A tyrosine on one helix of damage-inducible protein DinB, from Bacillaceae, offers a binder a broad aromatic face among aliphatic and charged neighbours. The starting design is a 67-residue minibinder with three helices. All structures and binding effects described here are computed, and none has been measured.

Target sequence: MHQRILLSSIFSQLEVANRSIIEMAILAEESDLNWSYLENKRSLGELLNHLSLLYRADYLIMEEASKDEMADYYLSHPFRRAENAGTELYKNFNALKEAFYSFSEAELMEEKISYWGTGYSRYEWLLEILGHIYHHRAQLHMYLELLGIRPRVLLFE

Starting binder: MRIDDDYSDEELQEMAEILAALIRRPGLSEEEYERLLRLYYAAVAVKDGQDAEEMVNFFSGARAARQ

Predicted starting complex, target first:
Amino acid sequence: MHQRILLSSIFSQLEVANRSIIEMAILAEESDLNWSYLENKRSLGELLNHLSLLYRADYLIMEEASKDEMADYYLSHPFRRAENAGTELYKNFNALKEAFYSFSEAELMEEKISYWGTGYSRYEWLLEILGHIYHHRAQLHMYLELLGIRPRVLLFE
Amino acid sequence: MRIDDDYSDEELQEMAEILAALIRRPGLSEEEYERLLRLYYAAVAVKDGQDAEEMVNFFSGARAARQ
Repeated sequence: MHQRILLSSIFSQLEVANRSIIEMAILAEESDLNWSYLENKRSLGELLNHLSLLYRADYLIMEEASKDEMADYYLSHPFRRAENAGTELYKNFNALKEAFYSFSEAELMEEKISYWGTGYSRYEWLLEILGHIYHHRAQLHMYLELLGIRPRVLLFE
Repeated sequence: MRIDDDYSDEELQEMAEILAALIRRPGLSEEEYERLLRLYYAAVAVKDGQDAEEMVNFFSGARAARQ
């Protein structure tokens, strides 16, 4: 029971990110999707796709997917449309939440090792995922501002 | 109106695009903005085969809590 309370706090913060991300995604017009602030950086569309896949991709990495398996995953999930980012985010979040609420206390504390060699418990991986989504949420906000679009969302609330 | 009863995927896509365009307009009240967001989430959910009320509540709930 105590582990469910701790998980609920983290998932509550992920829900804050989810809502603000989709609100910002709606503001991305078709004509802006190929835009980036630098030629070698993700376009707005690539960033939206990355956000939409993040929960599933990071879950697979935590579950010890290989570098090649992750490459295949990303290759099979190319960006489609801005509105697809929202539905993909929704589905991937729900799957992540269901999986984490199904883990026992022992499974949450089990060390999982990424294909690049970082070892964290599943609980620590969830904290890493929280930081990861918030990092890219801030990038999305910045991309929109650089395009002259002012989101109504708050980055600290 | 029950969006999922009478519309093709193509019509739902067009509705979502129109709603997104309305959401981008300046000068919306907070009430208008929230109402448009809920309609947008419903259209996108139906197009993707998701439960519209569930997805609308999923994306709208924490906004209400912040207010």

That tyrosine is target Y90. Each variant alters the binder and is compared with the working design, the best so far, which is initially the starting sequence.

## Variant 1

F58V + F59H replaces two helix 3 phenylalanines that lie against target Y90, with F58 also touching target F93 and F59 target I22. Predicted affinity falls. The variant cannot be placed reliably, perhaps because a small valine and a polar histidine cover this hydrophobic patch poorly.

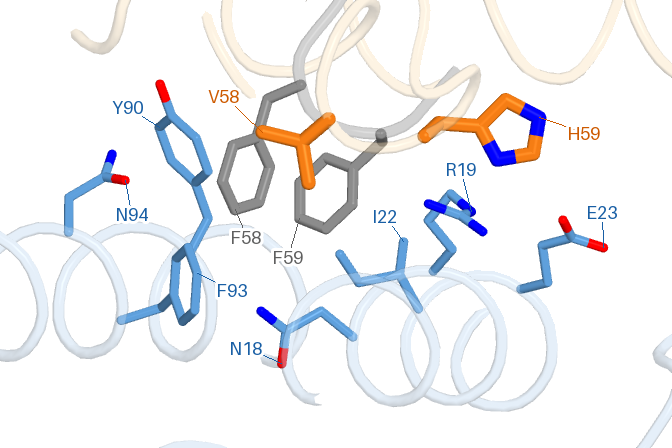
F58V + F59H near target I22, Y90 and F93, with old side chains gray, new ones orange and target residues blue. Throughout, dashed lines are the polar contacts of just the one model drawn; the discussion ignores those that don't recur across predictions.

## Variant 2

Q13M + I23L alters helix 1, where Q13 hydrogen-bonds to target E83 and I23 contacts target I26. The result is a poorer predicted binder with an uncertain pose. Methionine cannot supply the glutamine's hydrogen bond, though the altered shape at position 23 may also matter.

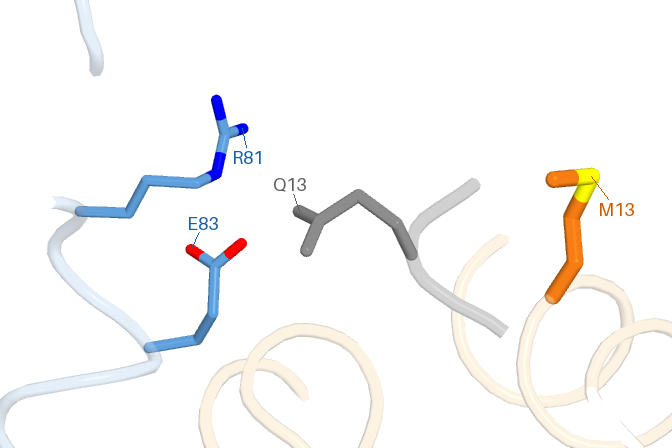
Q13M beside target R81 and E83, overlaid on the earlier pose.

## Variant 3

In L28A + Y40F + A62L + R66Q, the original L28 backbone hydrogen-bonds to target R152, Y40 touches target I26, A62 touches target R19, and R66 pairs with target E157. The set is expected to hurt. No dependable complex emerges, and the charge lost at position 66 is one of several possible causes.

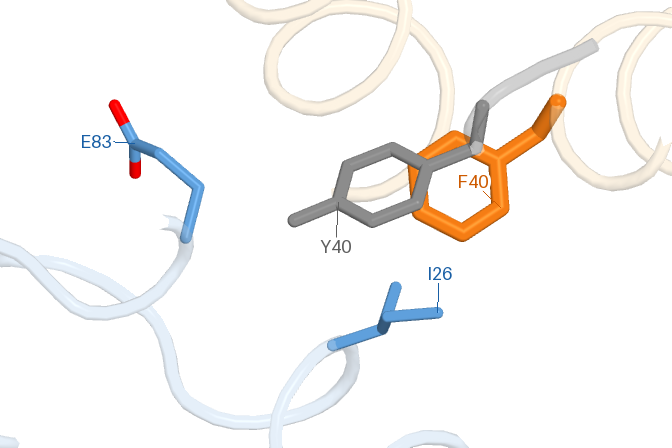
Y40F near target I26 and E83, overlaid on the earlier pose.

## Variant 4

E30W + Y33E + D48Q + F59N affects the salt bridges from E30 to target R152 and from D48 to target K91, the Y33 hydrogen bond to target E23, and F59 packing on target I22 and Y90. Predicted affinity drops, and the binding mode is unresolved. Besides removing two charge pairs, the variant may put an acid beside target E23.

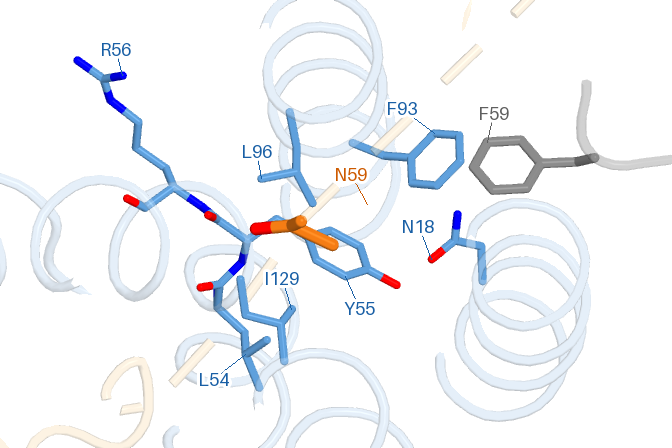
F59N with target residues including N18 and F93, overlaid on the earlier pose.

## Variant 5

Q50L + F58Y changes loop residue Q50, which rests on target Y90 and K91, and F58, which rests on target Y90 and F93. This is a better predicted binder and becomes the working design.

L50 adds contact with target T87. Y58 keeps the ring's packing, reaches target E15 and hydrogen-bonds to target N18. Binder D48 trades its salt bridge to target K91 for a hydrogen bond to T87. Leucine plausibly suits the nonpolar surface while the new hydroxyl suits its polar rim, but the two contributions cannot be separated.

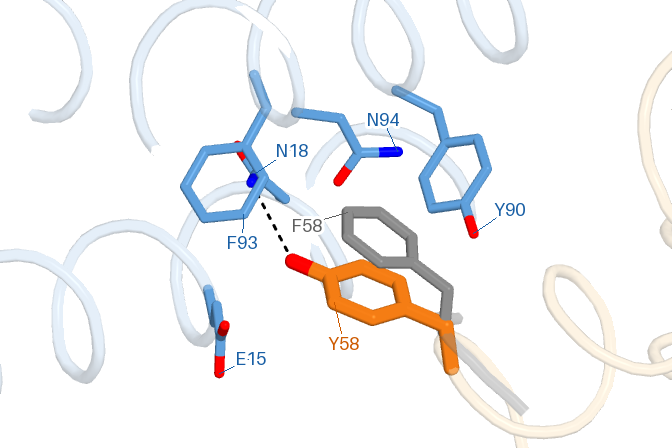
F58Y among target E15, N18, Y90 and F93.

## Variant 6

I23M + R24K + L28G + Y58V involves I23 and R24, both at target I26, the L28 backbone bond to target R152, and Y58 at target N18 and Y90. Predicted affinity falls sharply, with no trustworthy pose. Valine lacks both ring and hydroxyl, and glycine may loosen the loop.

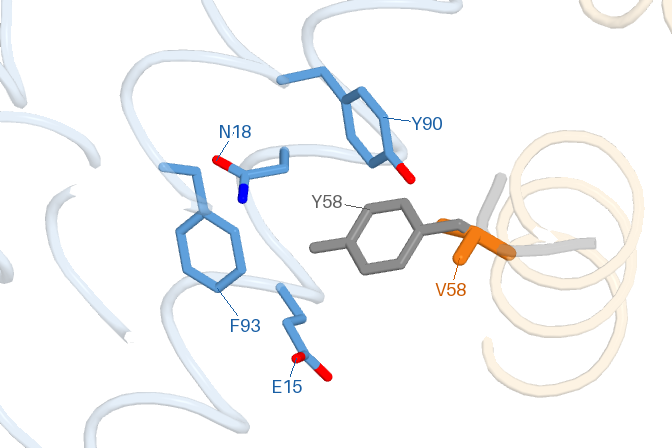
Y58V near target E15, N18, Y90 and F93, overlaid on the earlier pose.

## Variant 7

Y58L + R63A replaces the tyrosine spanning target E15, N18, Y90 and F93 and the arginine paired with target E23. The variant is a much poorer predicted binder.

L58 touches only target Y90, A63 makes no lasting contact, and binder L50 and F59 lose their packing on Y90. New hydrogen bonds from binder Y41 and E54 apparently cannot offset the thinner packing and missing salt bridge.

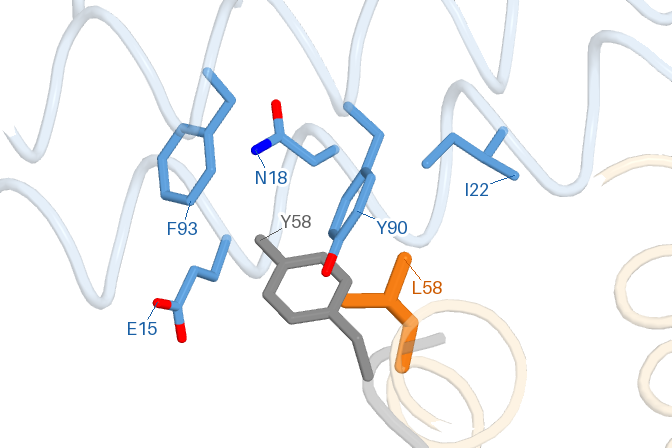
Y58L with target N18, Y90 and F93.

## Variant 8

D5P + Y7A + F59Q + R63Y changes two loop residues with no steady target contact, along with F59, which touches target N18, R19, I22 and Y90, and R63, the partner of target E23. Together they are expected to hurt.

Q59 hydrogen-bonds to the target R19 backbone and packs on R19 and I22, but no longer reaches Y90. P5, A7 and Y63 hold no steady contact. The lost salt bridge is a plausible cause, shared with variant 7.

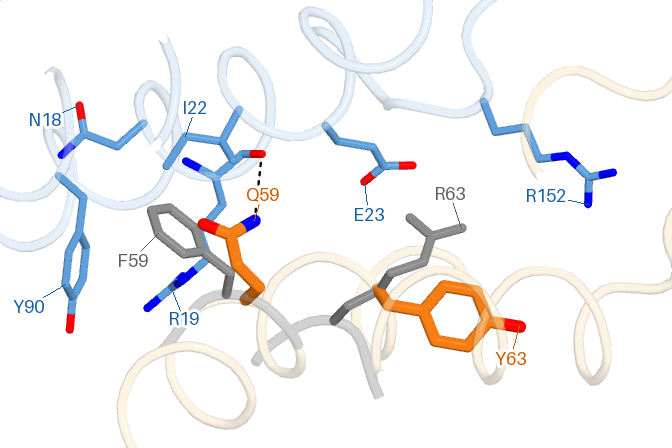
F59Q + R63Y near target R19, I22, E23 and Y90.

## Variant 9

Y40F + A62V modifies the helix 2 tyrosine against target I26 and the helix 3 alanine against target R19. Predicted affinity falls steeply, and the complex is poorly defined. The earlier contacts do not explain so large an effect, although β-branched valine is a weaker helix former than alanine.

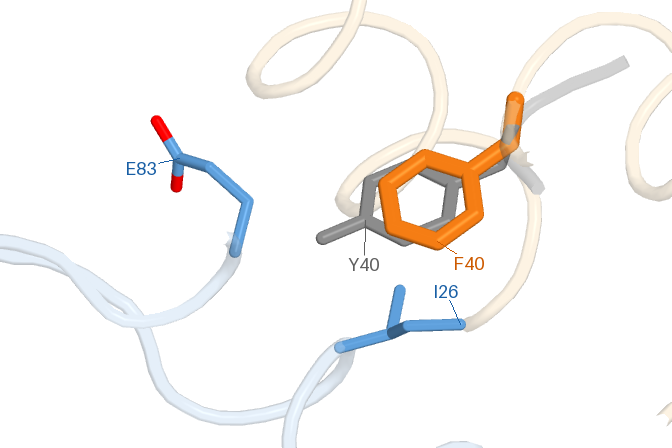
Y40F near target I26 and E83, overlaid on the earlier pose.

## Variant 10

I23W + R24K + E54M + R63F covers I23 and R24 at target I26, E54 at the edge of target Y90, and R63 at target E23. A far poorer predicted binder results, with no settled position on the target. Tryptophan may crowd target I26, and phenylalanine cannot form the salt bridge.

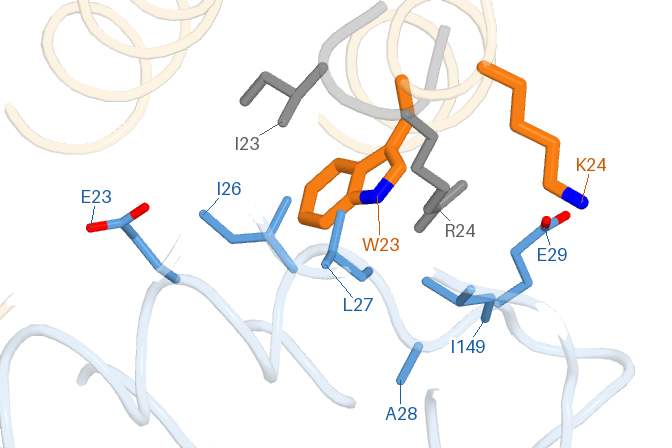
I23W + R24K beside target I26, L27 and E29, overlaid on the earlier pose.

## Variant 11

E17P + R24N + Y58F + R66F replaces four polar partners: E17 of target R81, R24 of the target I26 backbone, Y58 of target N18, and R66 of target E157. This combination is expected to hurt badly. Its placement is unreliable. Proline may disrupt helix 1, so the missing hydroxyl at position 58 cannot be singled out.

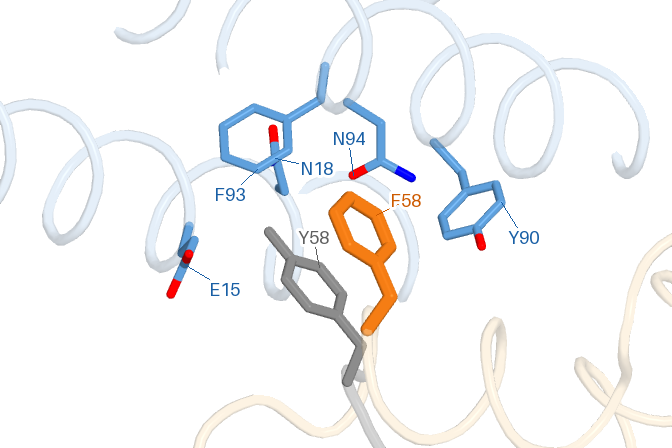
Y58F among target E15, N18, Y90 and F93.

## Variant 12

R24S + A62W + R63H + R66A exchanges the arginines that bind the target I26 backbone, E23 and E157, and enlarges the alanine touching target R19. Predicted affinity is much lower, and no clear pose is found. Losing three long cationic side chains probably weakens the match to these acidic surroundings.

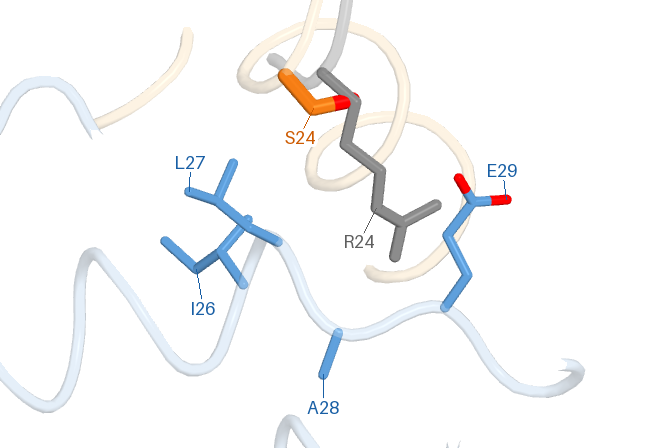
R24S near target I26, L27, A28 and E29, overlaid on the earlier pose.

## Variant 13

R35E + M55F + F59Q + A62P changes R35, which has no steady target contact, and three helix 3 residues: M55 on target T87 and Y90, F59 on target N18, R19, I22 and Y90, and A62 on target R19. Predicted affinity rises sharply, and all four enter the working design.

F55 spans target I22, T87 and Y90, while Q59 packs on target R19 and I22 and hydrogen-bonds to the R19 backbone. P62 grazes target E157, and E35 stays off the interface. Binder D48 gains hydrogen bonds to target N84 and K91.

The ring at position 55 may take over the hydrophobic role of F59, leaving glutamine free to make a polar contact. F59Q also appears in variant 8, without F55 and without R63, so its value may depend on those neighbours. No single substitution can be credited.

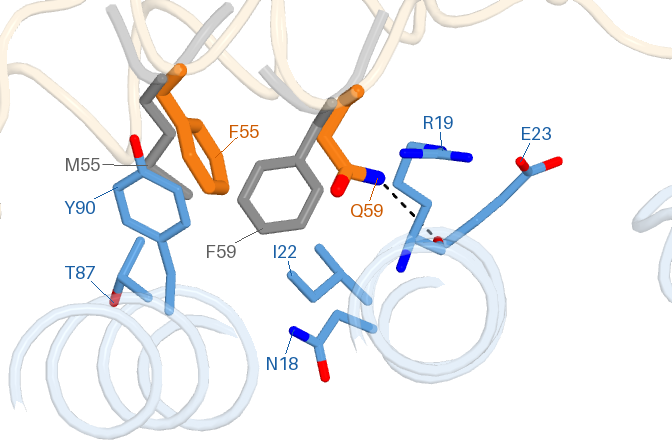
M55F + F59Q against target R19, I22, T87 and Y90.

## Variant 14

A20V + Y33F alters A20, which just reaches target I26, and Y33, which packs on target E23 and R152 and hydrogen-bonds to E23. The pair makes a much poorer predicted binder with an ill-defined interface. Phenylalanine lacks the bonding hydroxyl, and valine may be too bulky at position 20.

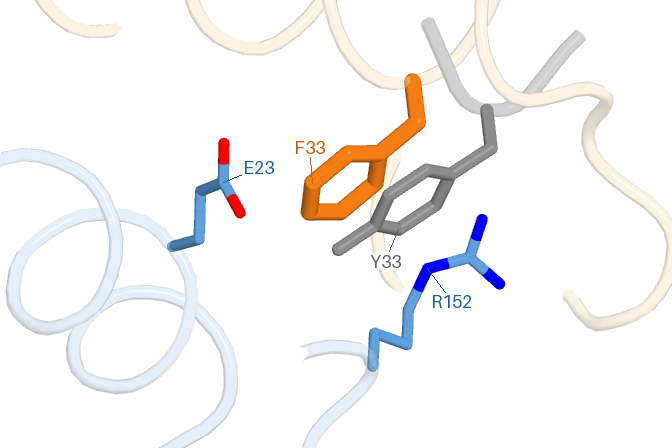
Y33F beside target E23 and R152.

## Variant 15

R24A + D48T + L50D + A65Y affects R24 at target I26, L27 and E29, D48 at target N84, T87 and K91, L50 at target T87, Y90 and K91, and A65, which skims target L154. Predicted affinity drops heavily, and the pose is uncertain. Shortening R24 and placing a charge against target Y90 are both plausible costs.

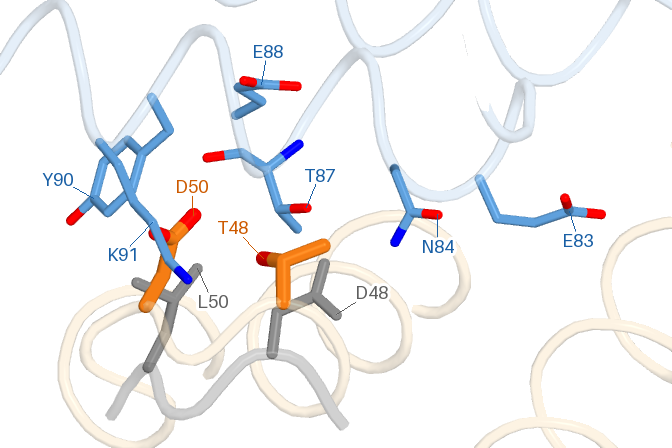
D48T + L50D near target N84, T87, Y90 and K91, overlaid on the earlier pose.

## Variant 16

A20F + E30Y + Y41R + R66H replaces A20 and Y41 near target I26, E30 opposite target R152, and R66, which now hydrogen-bonds to the backbone of target F156 and E157. These substitutions are expected to hurt greatly. No convincing complex forms, possibly because bulk and charge arrive beside target I26 while a salt bridge disappears.

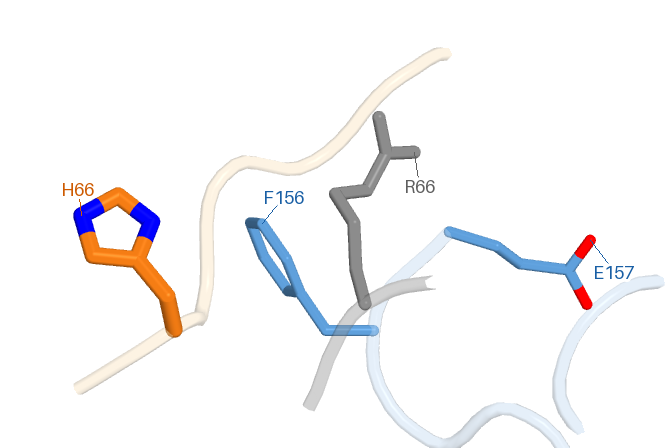
R66H near target F156 and E157, overlaid on the earlier pose.

## Variant 17

D48E + L50T lengthens the aspartate hydrogen-bonded to target N84 and T87 and shortens the leucine on target T87, Y90 and K91. The variant is a far poorer predicted binder and cannot be positioned with confidence. Because the charge is unchanged, the likelier causes are misplaced hydrogen bonds or reduced nonpolar contact.

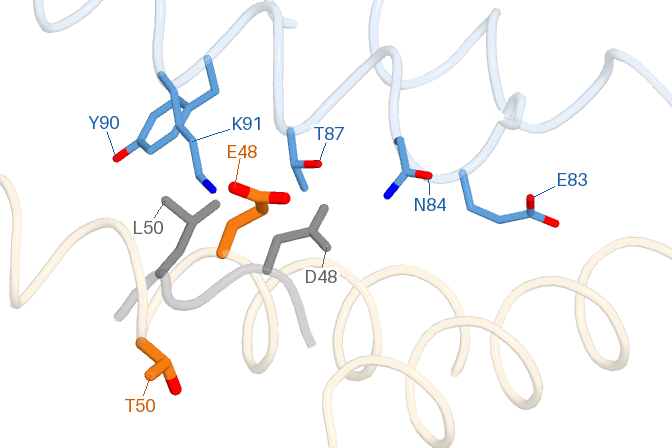
D48E + L50T near target N84, T87, Y90 and K91, overlaid on the earlier pose.

## Variant 18

E17R + S60M changes E17, which now sits near the like-charged target E83 without its earlier salt bridge, and S60, which has no steady target contact. Predicted affinity rises, and both substitutions are kept.

R17 is itself near a like charge, target R81, and M60 stays off the interface. Binder R24 gains a hydrogen bond to the target A28 backbone, and R66 regains its salt bridge to target E157. The substituted residues' own contacts do not explain the gain, which may be indirect.

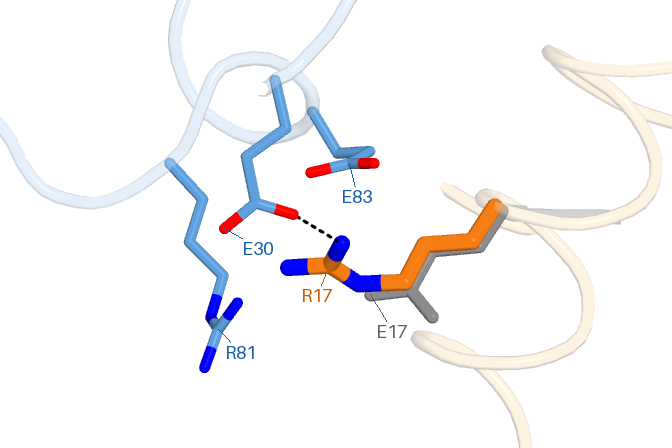
E17R near target E30, R81 and E83.

## Final design

Variant 18 is the best design overall. It carries E17R + R35E + Q50L + M55F + F58Y + F59Q + S60M + A62P and is a far better predicted binder than the start, with a confidently modelled interface.

Final binder: MRIDDDYSDEELQEMARILAALIRRPGLSEEEYEELLRLYYAAVAVKDGLDAEEFVNYQMGPRAARQ

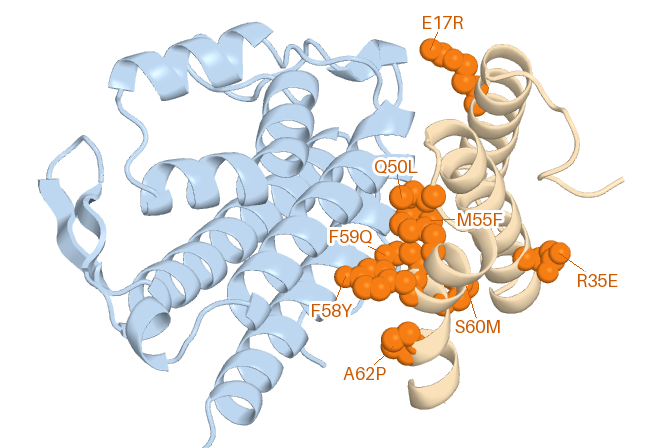
The final complex, with the target pale blue, the binder pale orange and side chains that differ from the start as orange spheres.

## What the predictions favor

The predictions favor hydrophobic coverage of target I22, T87 and Y90, supplied by leucine at binder position 50 and aromatic rings at 55 and 58. Polar groups suit the rim: Y58 bonds to target N18, Q59 to the target R19 backbone, and the short D48 to target N84 and T87.

Further along the site, binder I23, Y40 and Y41 pack on target I26, and the long R24 reaches the nearby target backbone. Binder Y33 and R63 engage target E23, while E30 and R66 provide opposite charges for target R152 and E157.

The predictions disfavor small aliphatic residues at binder position 58, threonine or aspartate at 50, added bulk at 20, and replacement of R24, Y33, D48, R63 or R66. Every variant combines substitutions, so these preferences are inferences from groups of changes.